# An antibody Fv against 6-carboxy-5,6,7,8-tetrahydropterin synthase

A lone tryptophan, set in a loop, marks this site on 6-carboxy-5,6,7,8-tetrahydropterin synthase from Myxococcaceae. Around it, helices and loops offer a mix of charged, polar and hydrophobic side chains. Every structure and change in binding here comes from computation, not measurement.

Target sequence: MHYLSLTGEFKASHAVTFPDGQREPLHTHDWWVRVWVKARALNHWDVIIDFKDLQDIIDRVCRELHDTNINEHPYFKTVNCTAERVTEYVFKQVESGLPEGVTLDRVHLRRTGGELPEAEYAHATD

Starting Fv: VH: QVQLKESGPDLVQPSQTLSLTCTVSGFSRDPLHVHWVRQPPGKGLEWVGTLIGERMTNYNSALKSRLSISRDTSKNQVFLKLSSLETEDTAMYYCTRPSDDPKYPNALAYWGQGTSVTVSS VL: DIQMTQTTSSLSASLGDRVTFSCRASQDILVFLNWYQQKPDGTVKLLIFYALGRYSGVPSRFSGSGSGTDYSLTIANLEQEDFATYFCQQYVHRRKTFGSGTKLEIK

This is the structural model for those sequences.
Amino acid sequence: MHYLSLTGEFKASHAVTFPDGQREPLHTHDWWVRVWVKARALNHWDVIIDFKDLQDIIDRVCRELHDTNINEHPYFKTVNCTAERVTEYVFKQVESGLPEGVTLDRVHLRRTGGELPEAEYAHATD
Amino acid sequence: QVQLKESGPDLVQPSQTLSLTCTVSGFSRDPLHVHWVRQPPGKGLEWVGTLIGERMTNYNSALKSRLSISRDTSKNQVFLKLSSLETEDTAMYYCTRPSDDPKYPNALAYWGQGTSVTVSS
Amino acid sequence: DIQMTQTTSSLSASLGDRVTFSCRASQDILVFLNWYQQKPDGTVKLLIFYALGRYSGVPSRFSGSGSGTDYSLTIANLEQEDFATYFCQQYVHRRKTFGSGTKLEIK
Repeated sequence: MHYLSLTGEFKASHAVTFPDGQREPLHTHDWWVRVWVKARALNHWDVIIDFKDLQDIIDRVCRELHDTNINEHPYFKTVNCTAERVTEYVFKQVESGLPEGVTLDRVHLRRTGGELPEAEYAHATD
Repeated sequence: QVQLKESGPDLVQPSQTLSLTCTVSGFSRDPLHVHWVRQPPGKGLEWVGTLIGERMTNYNSALKSRLSISRDTSKNQVFLKLSSLETEDTAMYYCTRPSDDPKYPNALAYWGQGTSVTVSS
Repeated sequence: DIQMTQTTSSLSASLGDRVTFSCRASQDILVFLNWYQQKPDGTVKLLIFYALGRYSGVPSRFSGSGSGTDYSLTIANLEQEDFATYFCQQYVHRRKTFGSGTKLEIK
């Protein structure tokens, strides 16, 4: 099994709804993601996927979110706009765009600011 | 403005190979994803496959063994080749792609007018 | 592969009516669903993206709803131009699939 990762960034606003039903004030982060892909076999250039092609897939997902209020996105009208859910969204969007033979392993997400949690999303093992 | 136009033969025989061309005209940042979609007479739309970037593909599982989607080095044309034609391959064939607007990354905003293909003896 | 089911093949309605189209997925598609309109001349247009969002220039009488496996398109105040065939399409999976379509006919 071979693994490869690339990164992407976007700047976006969000607000999480707390358990008591109150929403935090809308605020902006720089968001950073790392995307891991895997494959059992390499292509005839001995890579999983051309990294420019993977970077383009990641960048398209990031551009969708860049300079937006994530709470206004249709996906996030159905779920709370938490770090975990943003990570899940990025995972699903990247996965939908991958070619056959390339498996999305996981997405790791953090927000810049030092004190903010990191999140990770992957399919359940086995 | 981005426009797509399908071209190719309108009548082909069983067992032959269908070759269709999608010509993209106008300005587009970089058409990373181009889809082929077909519609048999009186039936619904069927996704045929997607060209990702320069040469990566995803194919409809029922067509995969007979299907090839590619682009030429000029990057203004995308090709569909479907081998071992059957009468059930008779359809209107469309090429389609998403908008360059980041707000709509996976929604097929641009469609060609389609080209009719009849597979008949 | 994900199957998309549009059980109703045709609907009849009059100008000014409200109609609802249904689409069901064989598994959760996470609102990764588009709606398309096909006119009788074969022209295909995007209406709805992410199950809920109207594409640029789509009239406000069109709305999408749903989540999980069950999705709907609603047209309020039907106009002459709305008599067409409507397709749902999932894109959560790398292999896209369409519903079989529902034709809207004038009563």

HC and LC mark the antibody's heavy and light chains, and residues without either label belong to the target. Numbering runs sequentially along each chain. The starting Fv is the first running best.

## Trial 1: HC N58→Y, HC P102→K, LC Y50→R

HC N58 in CDR-H2 hydrogen-bonds to the backbone of L98 and E100, and HC P102 in CDR-H3 rests against R63. LC Y50 in CDR-L2 hydrogen-bonds to E64, Y89 and Q93.

The variant is a far poorer predicted binder, with no reliable pose. Tyrosine may be too long for the asparagine's backbone bonds, and lysine may repel R63, but neither effect is isolated.

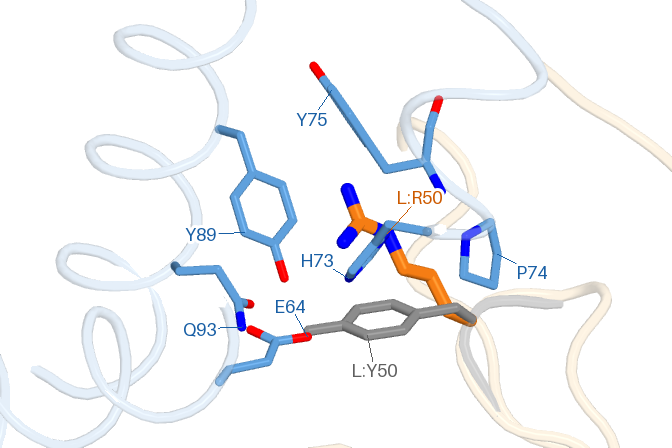
LC Y50→R overlaid on the earlier pose near E64, Y89 and Q93, with the old side chain gray, the new one orange and target residues blue. In every panel, a dashed line is a polar contact in that particular model; some don't hold up in repeat predictions, and the text doesn't count them.

## Trial 2: HC R55→K, LC F32→Y, LC Y91→L

HC R55 in CDR-H2 lies against W45 and forms a salt bridge with D50. LC F32 in CDR-L1 nestles among Y75, Y89, K92 and Q93, while LC Y91 in CDR-L3 bonds to S96 through its backbone.

A large predicted loss follows, and the complex cannot be placed with confidence. Though two substitutions look conservative, lysine lacks arginine's flat guanidinium, and an added hydroxyl could crowd the phenylalanine's niche.

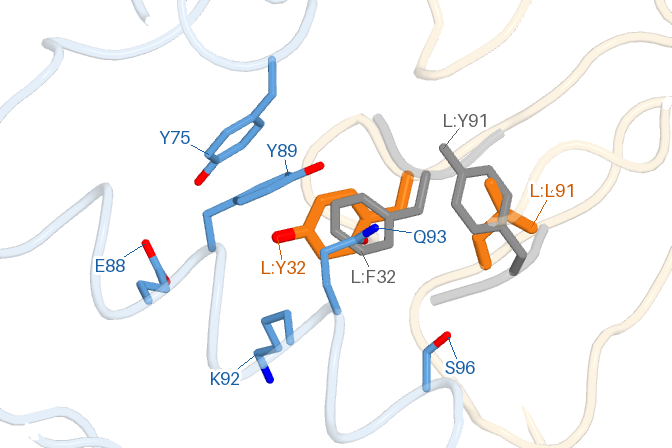
LC F32→Y and LC Y91→L, shown with Y75, Y89, K92, Q93 and S96.

## Trial 3: HC G53→Y, HC M56→L, LC L52→A

In CDR-H2, HC G53 grazes D53 and HC M56 lies across I49, D53 and P99. LC L52 in CDR-L2 leans on P74.

By the model, this variant is much less likely to bind, and its pose is uncertain. A ring in place of glycine may crowd the loop, while alanine offers P74 less surface.

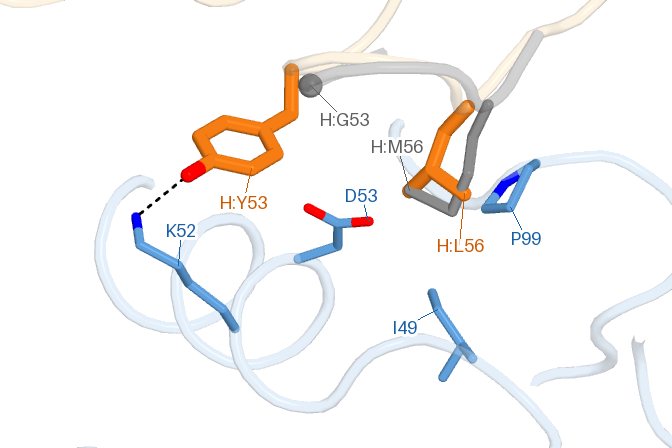
HC M56→L and HC G53→Y beside I49, D53 and P99.

## Trial 4: HC L32→Y, LC V92→Y

HC L32 in CDR-H1 sits against D56 and R60. LC V92 in CDR-L3 only brushes S96.

The pair gives a predicted gain and becomes the running best. HC Y32 keeps the leucine's packing and hydrogen-bonds to D56, LC Y92 packs against and hydrogen-bonds to K92, and HC D30 gains a salt bridge with R60. Tyrosine plausibly suits these charged helices by combining a broad ring with a polar tip.

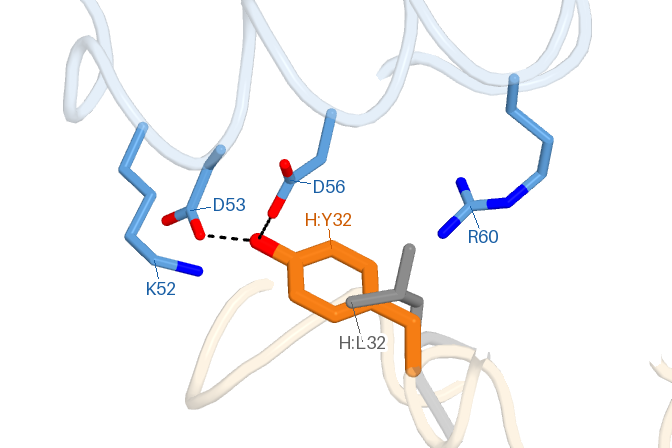
HC L32→Y near D56 and R60.

## Trial 5: HC M56→I, HC N106→Q, LC K96→L

HC M56 contacts I49, D53 and P99. HC N106 in CDR-H3 hydrogen-bonds to Q93, and LC K96 in CDR-L3 to the side chain and backbone of S96.

Together the substitutions are predicted to be severely damaging, and no dependable pose emerges. Leucine cannot supply lysine's side-chain hydrogen bonds, and a branched hydrophobe may fit poorly beside D53.

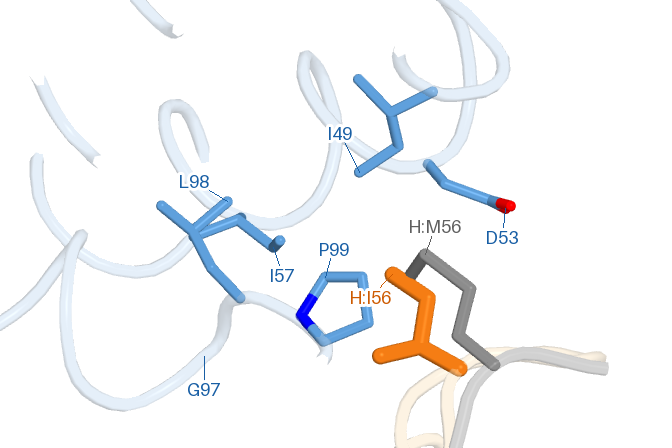
HC M56→I with I49, D53 and P99.

## Trial 6: LC Y50→E, LC G53→M, LC R94→V

LC Y50 bonds to E64, Y89 and Q93, and nearby LC G53 skims P74. LC R94 in CDR-L3 lies along L98 and P99, hydrogen-bonding to the backbone of P99 and V102.

The predicted loss is large, leaving the binding geometry unresolved. Glutamate would put like charge near E64, and valine cannot reproduce the arginine's bonds; either could contribute.

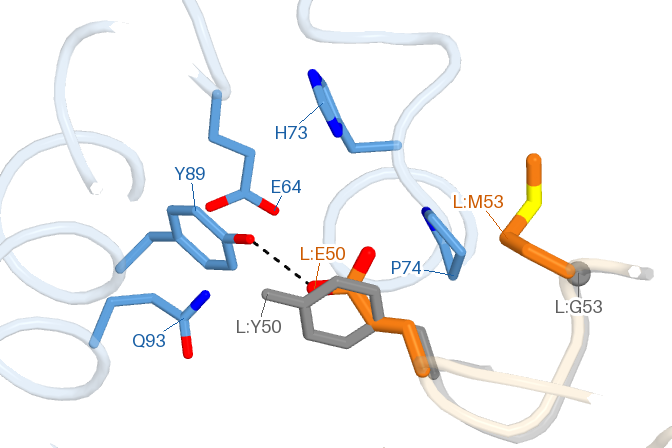
LC Y50→E and LC G53→M near E64, H73 and P74.

## Trial 7: LC Y91→F, LC Y92→W

LC Y91 makes a backbone hydrogen bond to S96, and LC Y92 both packs against and bonds to K92.

This is a poorer predicted binder than the running best. LC W92 keeps the packing without the bond, LC F91 only grazes Q93 and S96, and HC Y32 stops packing against D56. Since the lost S96 bond comes from the backbone, a small loop shift may be involved.

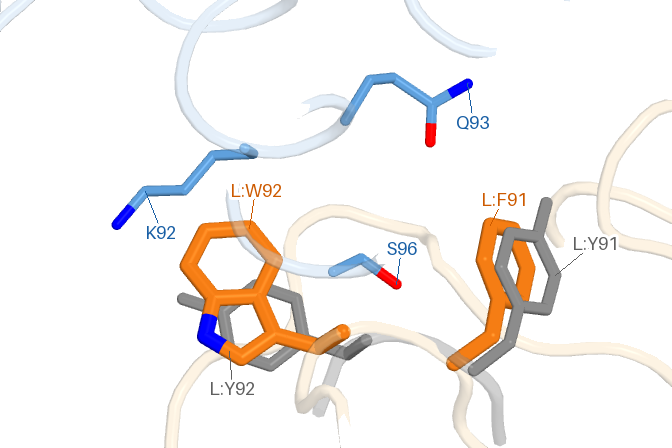
LC Y92→W and LC Y91→F alongside K92, Q93 and S96.

## Trial 8: HC H33→P, HC P105→L, HC N106→R

HC H33 in CDR-H1 now scarcely reaches R60. In CDR-H3, HC P105 rests on E64 and HC N106 bonds to Q93.

The combination is predicted to be advantageous and is carried forward. HC P33 packs against R60, and HC L105 spans R60, V61, E64 and Q93. HC R106 bonds to the side chain and backbone of Q93 and lies against S96.

HC I52 also gains packing on I57, and the backbones of HC P31 and HC E54 bond to R60 and D53, respectively. Fuller contact between the helices probably outweighs losing the HC D30 salt bridge and HC Y32's packing on D56.

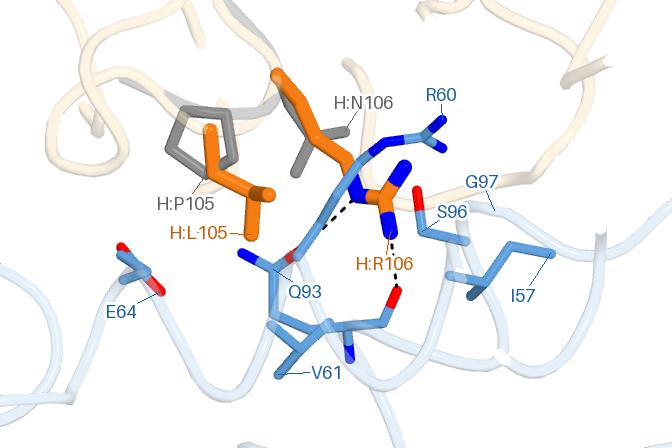
HC P105→L and HC N106→R among R60, V61, E64, Q93 and S96.

## Trial 9: HC R29→D, LC H93→G

HC R29 in CDR-H1 has no lasting target contact, and LC H93 in CDR-L3 just brushes S96.

Predicted binding is essentially unchanged, so the running best stands. The replacements are equally uninvolved, suggesting peripheral positions, although HC D30 now approaches the like-charged D56.

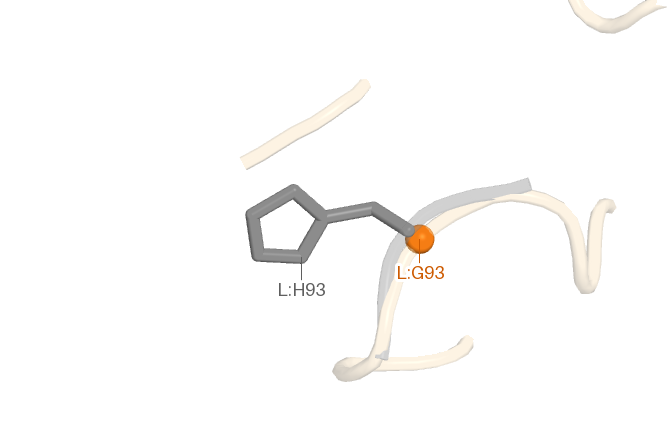
LC H93→G, with no target residue close enough to draw.

## Trial 10: HC K103→R, LC R94→S, LC R95→H

HC K103 in CDR-H3 grazes E64. LC R94 grips the backbone of P99 and V102, and LC R95 forms a salt bridge with E100.

The model makes this variant far less likely to bind and finds no convincing pose. Serine is short and histidine mostly neutral, so CDR-L3 probably loses its hold on this target loop.

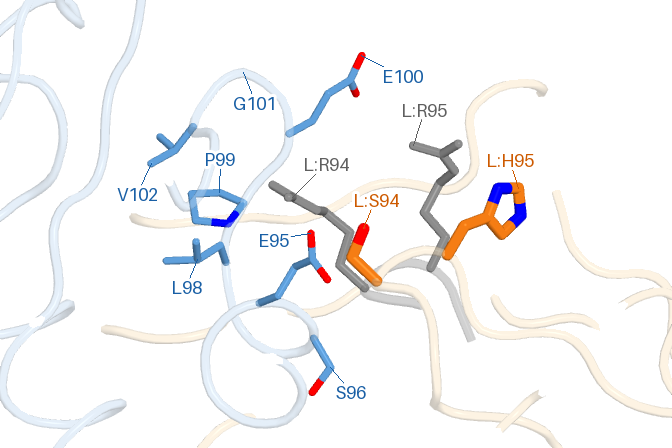
LC R94→S and LC R95→H beside P99, E100 and V102.

## Trial 11: HC P102→H, HC K103→Q, LC Y91→N

HC P102 rests against R63, HC K103 skims E64, and LC Y91 bonds to S96 through its backbone.

The result is a predicted loss. HC H102 touches R63 and E64, HC Q103 makes no steady contact, and LC N91 keeps the backbone bond. Elsewhere, LC Y92 gains a backbone bond to S96, but HC P33 leaves R60, and HC E54 and HC M56 lose backbone bonds to D53. Removing a rigid proline or a bulky ring may alter how the loops sit.

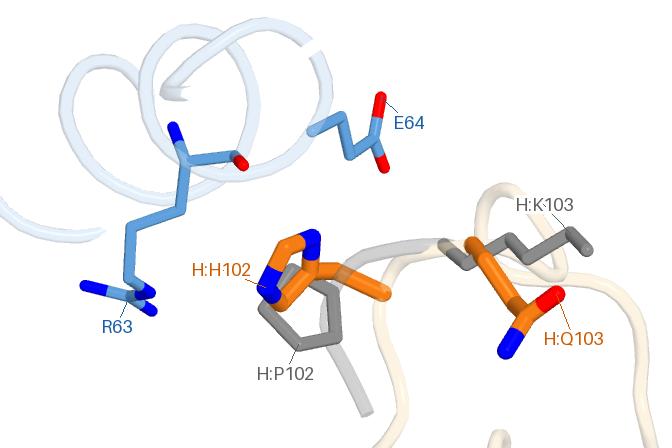
HC P102→H and HC K103→Q near R63 and E64.

## Trial 12: HC Y32→M, LC L30→Y, LC Y50→G

HC Y32 by now hardly touches R60. LC L30 in CDR-L1 packs against Y75 and K92, while LC Y50 bonds to E64, Y89 and Q93 and contacts H73 and P74.

The set is predicted to be tolerated, without displacing the running best. HC M32 stays marginal, LC Y30 keeps the leucine's partners, and LC G50 merely grazes P74. HC L105 loses V61 and Q93, while HC D30 picks up R63 and LC L52 reaches K77. The contacts do not explain why losing the LC Y50 network costs so little.

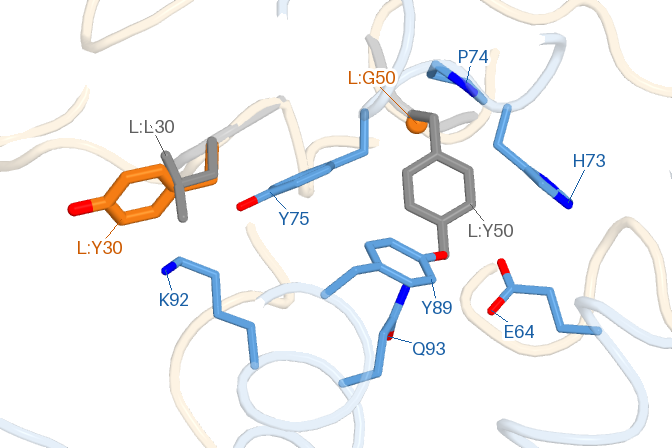
LC Y50→G and LC L30→Y with E64, Y75, Y89, K92 and Q93.

## Trial 13: HC G53→A, LC Y50→R

HC G53 brushes D53, and LC Y50 holds its hydrogen bonds to E64, Y89 and Q93.

Neither a predicted gain nor a loss emerges, and the running best stays. HC A53 remains marginal, while LC R50 forms a salt bridge with E64 and bonds to H73. These may offset the lost tyrosine bonds and the loosening of CDR-H2 from D50, D53 and I57. Arginine's tolerance here suggests that trial 1 suffered from its HC substitutions, though the background differs.

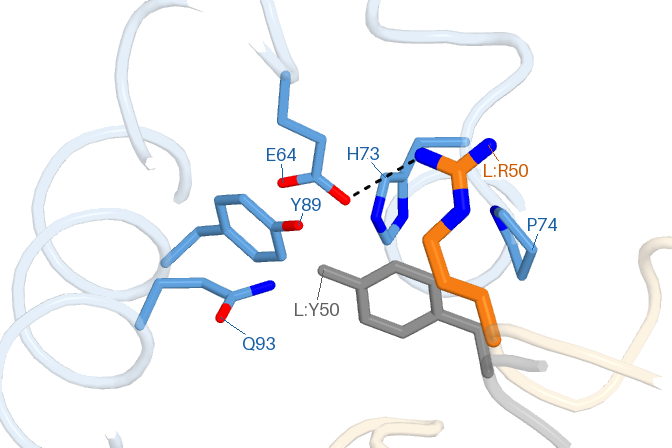
LC Y50→R beside E64, H73 and P74.

## Trial 14: HC E54→S, HC M56→S, LC L30→I

In CDR-H2, HC E54 and HC M56 bond to D53 through their backbones, and the methionine also covers I49, D50 and P99. LC L30 lies against Y75 and K92.

This variant is a better predicted binder and becomes the running best. Both serines keep the backbone bonds and add side-chain bonds to D53. HC S56 still touches P99, LC I30 keeps the leucine's partners, and LC Y92 loses its bond to K92. Small hydroxyl donors probably suit D53 better than an acid or a hydrophobe, though no substitution is tested alone.

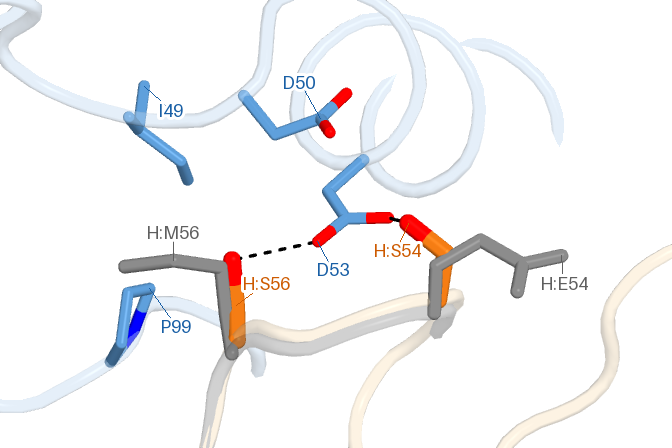
HC M56→S and HC E54→S near I49, D50, D53 and P99.

## What the predictions favor

The overall best comes from trial 14 and combines the substitutions of trials 4, 8 and 14. It is a far better predicted binder than the start, with a confidently modelled interface.

Final Fv: VH: QVQLKESGPDLVQPSQTLSLTCTVSGFSRDPYPVHWVRQPPGKGLEWVGTLIGSRSTNYNSALKSRLSISRDTSKNQVFLKLSSLETEDTAMYYCTRPSDDPKYLRALAYWGQGTSVTVSS VL: DIQMTQTTSSLSASLGDRVTFSCRASQDIIVFLNWYQQKPDGTVKLLIFYALGRYSGVPSRFSGSGSGTDYSLTIANLEQEDFATYFCQQYYHRRKTFGSGTKLEIK

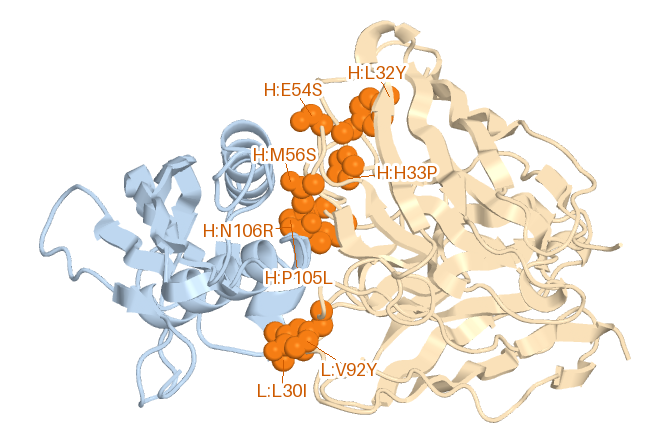
The final complex, with the target pale blue, the Fv pale orange and side chains that differ from the start as orange spheres.

With substitutions always grouped, individual preferences remain inferences. The predictions favor small hydrogen-bond donors at HC 54 and HC 56 facing D53, and arginine at HC 55 against W45 and D50. Across the helices, they favor proline at HC 33 and HC 102 for R60 and R63, leucine at HC 105 over V61, and arginine at HC 106 reaching Q93. LC F32 supplies aromatic packing among Y75, Y89 and K92.

The stretch from S96 to V102 appears to want donors and positive charge. HC N58, LC R94 and LC K96 bond to its backbone, while LC R95 and HC K64 pair with E100.

LC 30 and LC 50 look permissive, although acid near E64 is suspect. The predictions discourage stripping the basic residues from CDR-L3, replacing LC Y91 or HC P102, and putting a bulky ring at HC 53 or a branched hydrophobe at HC 56.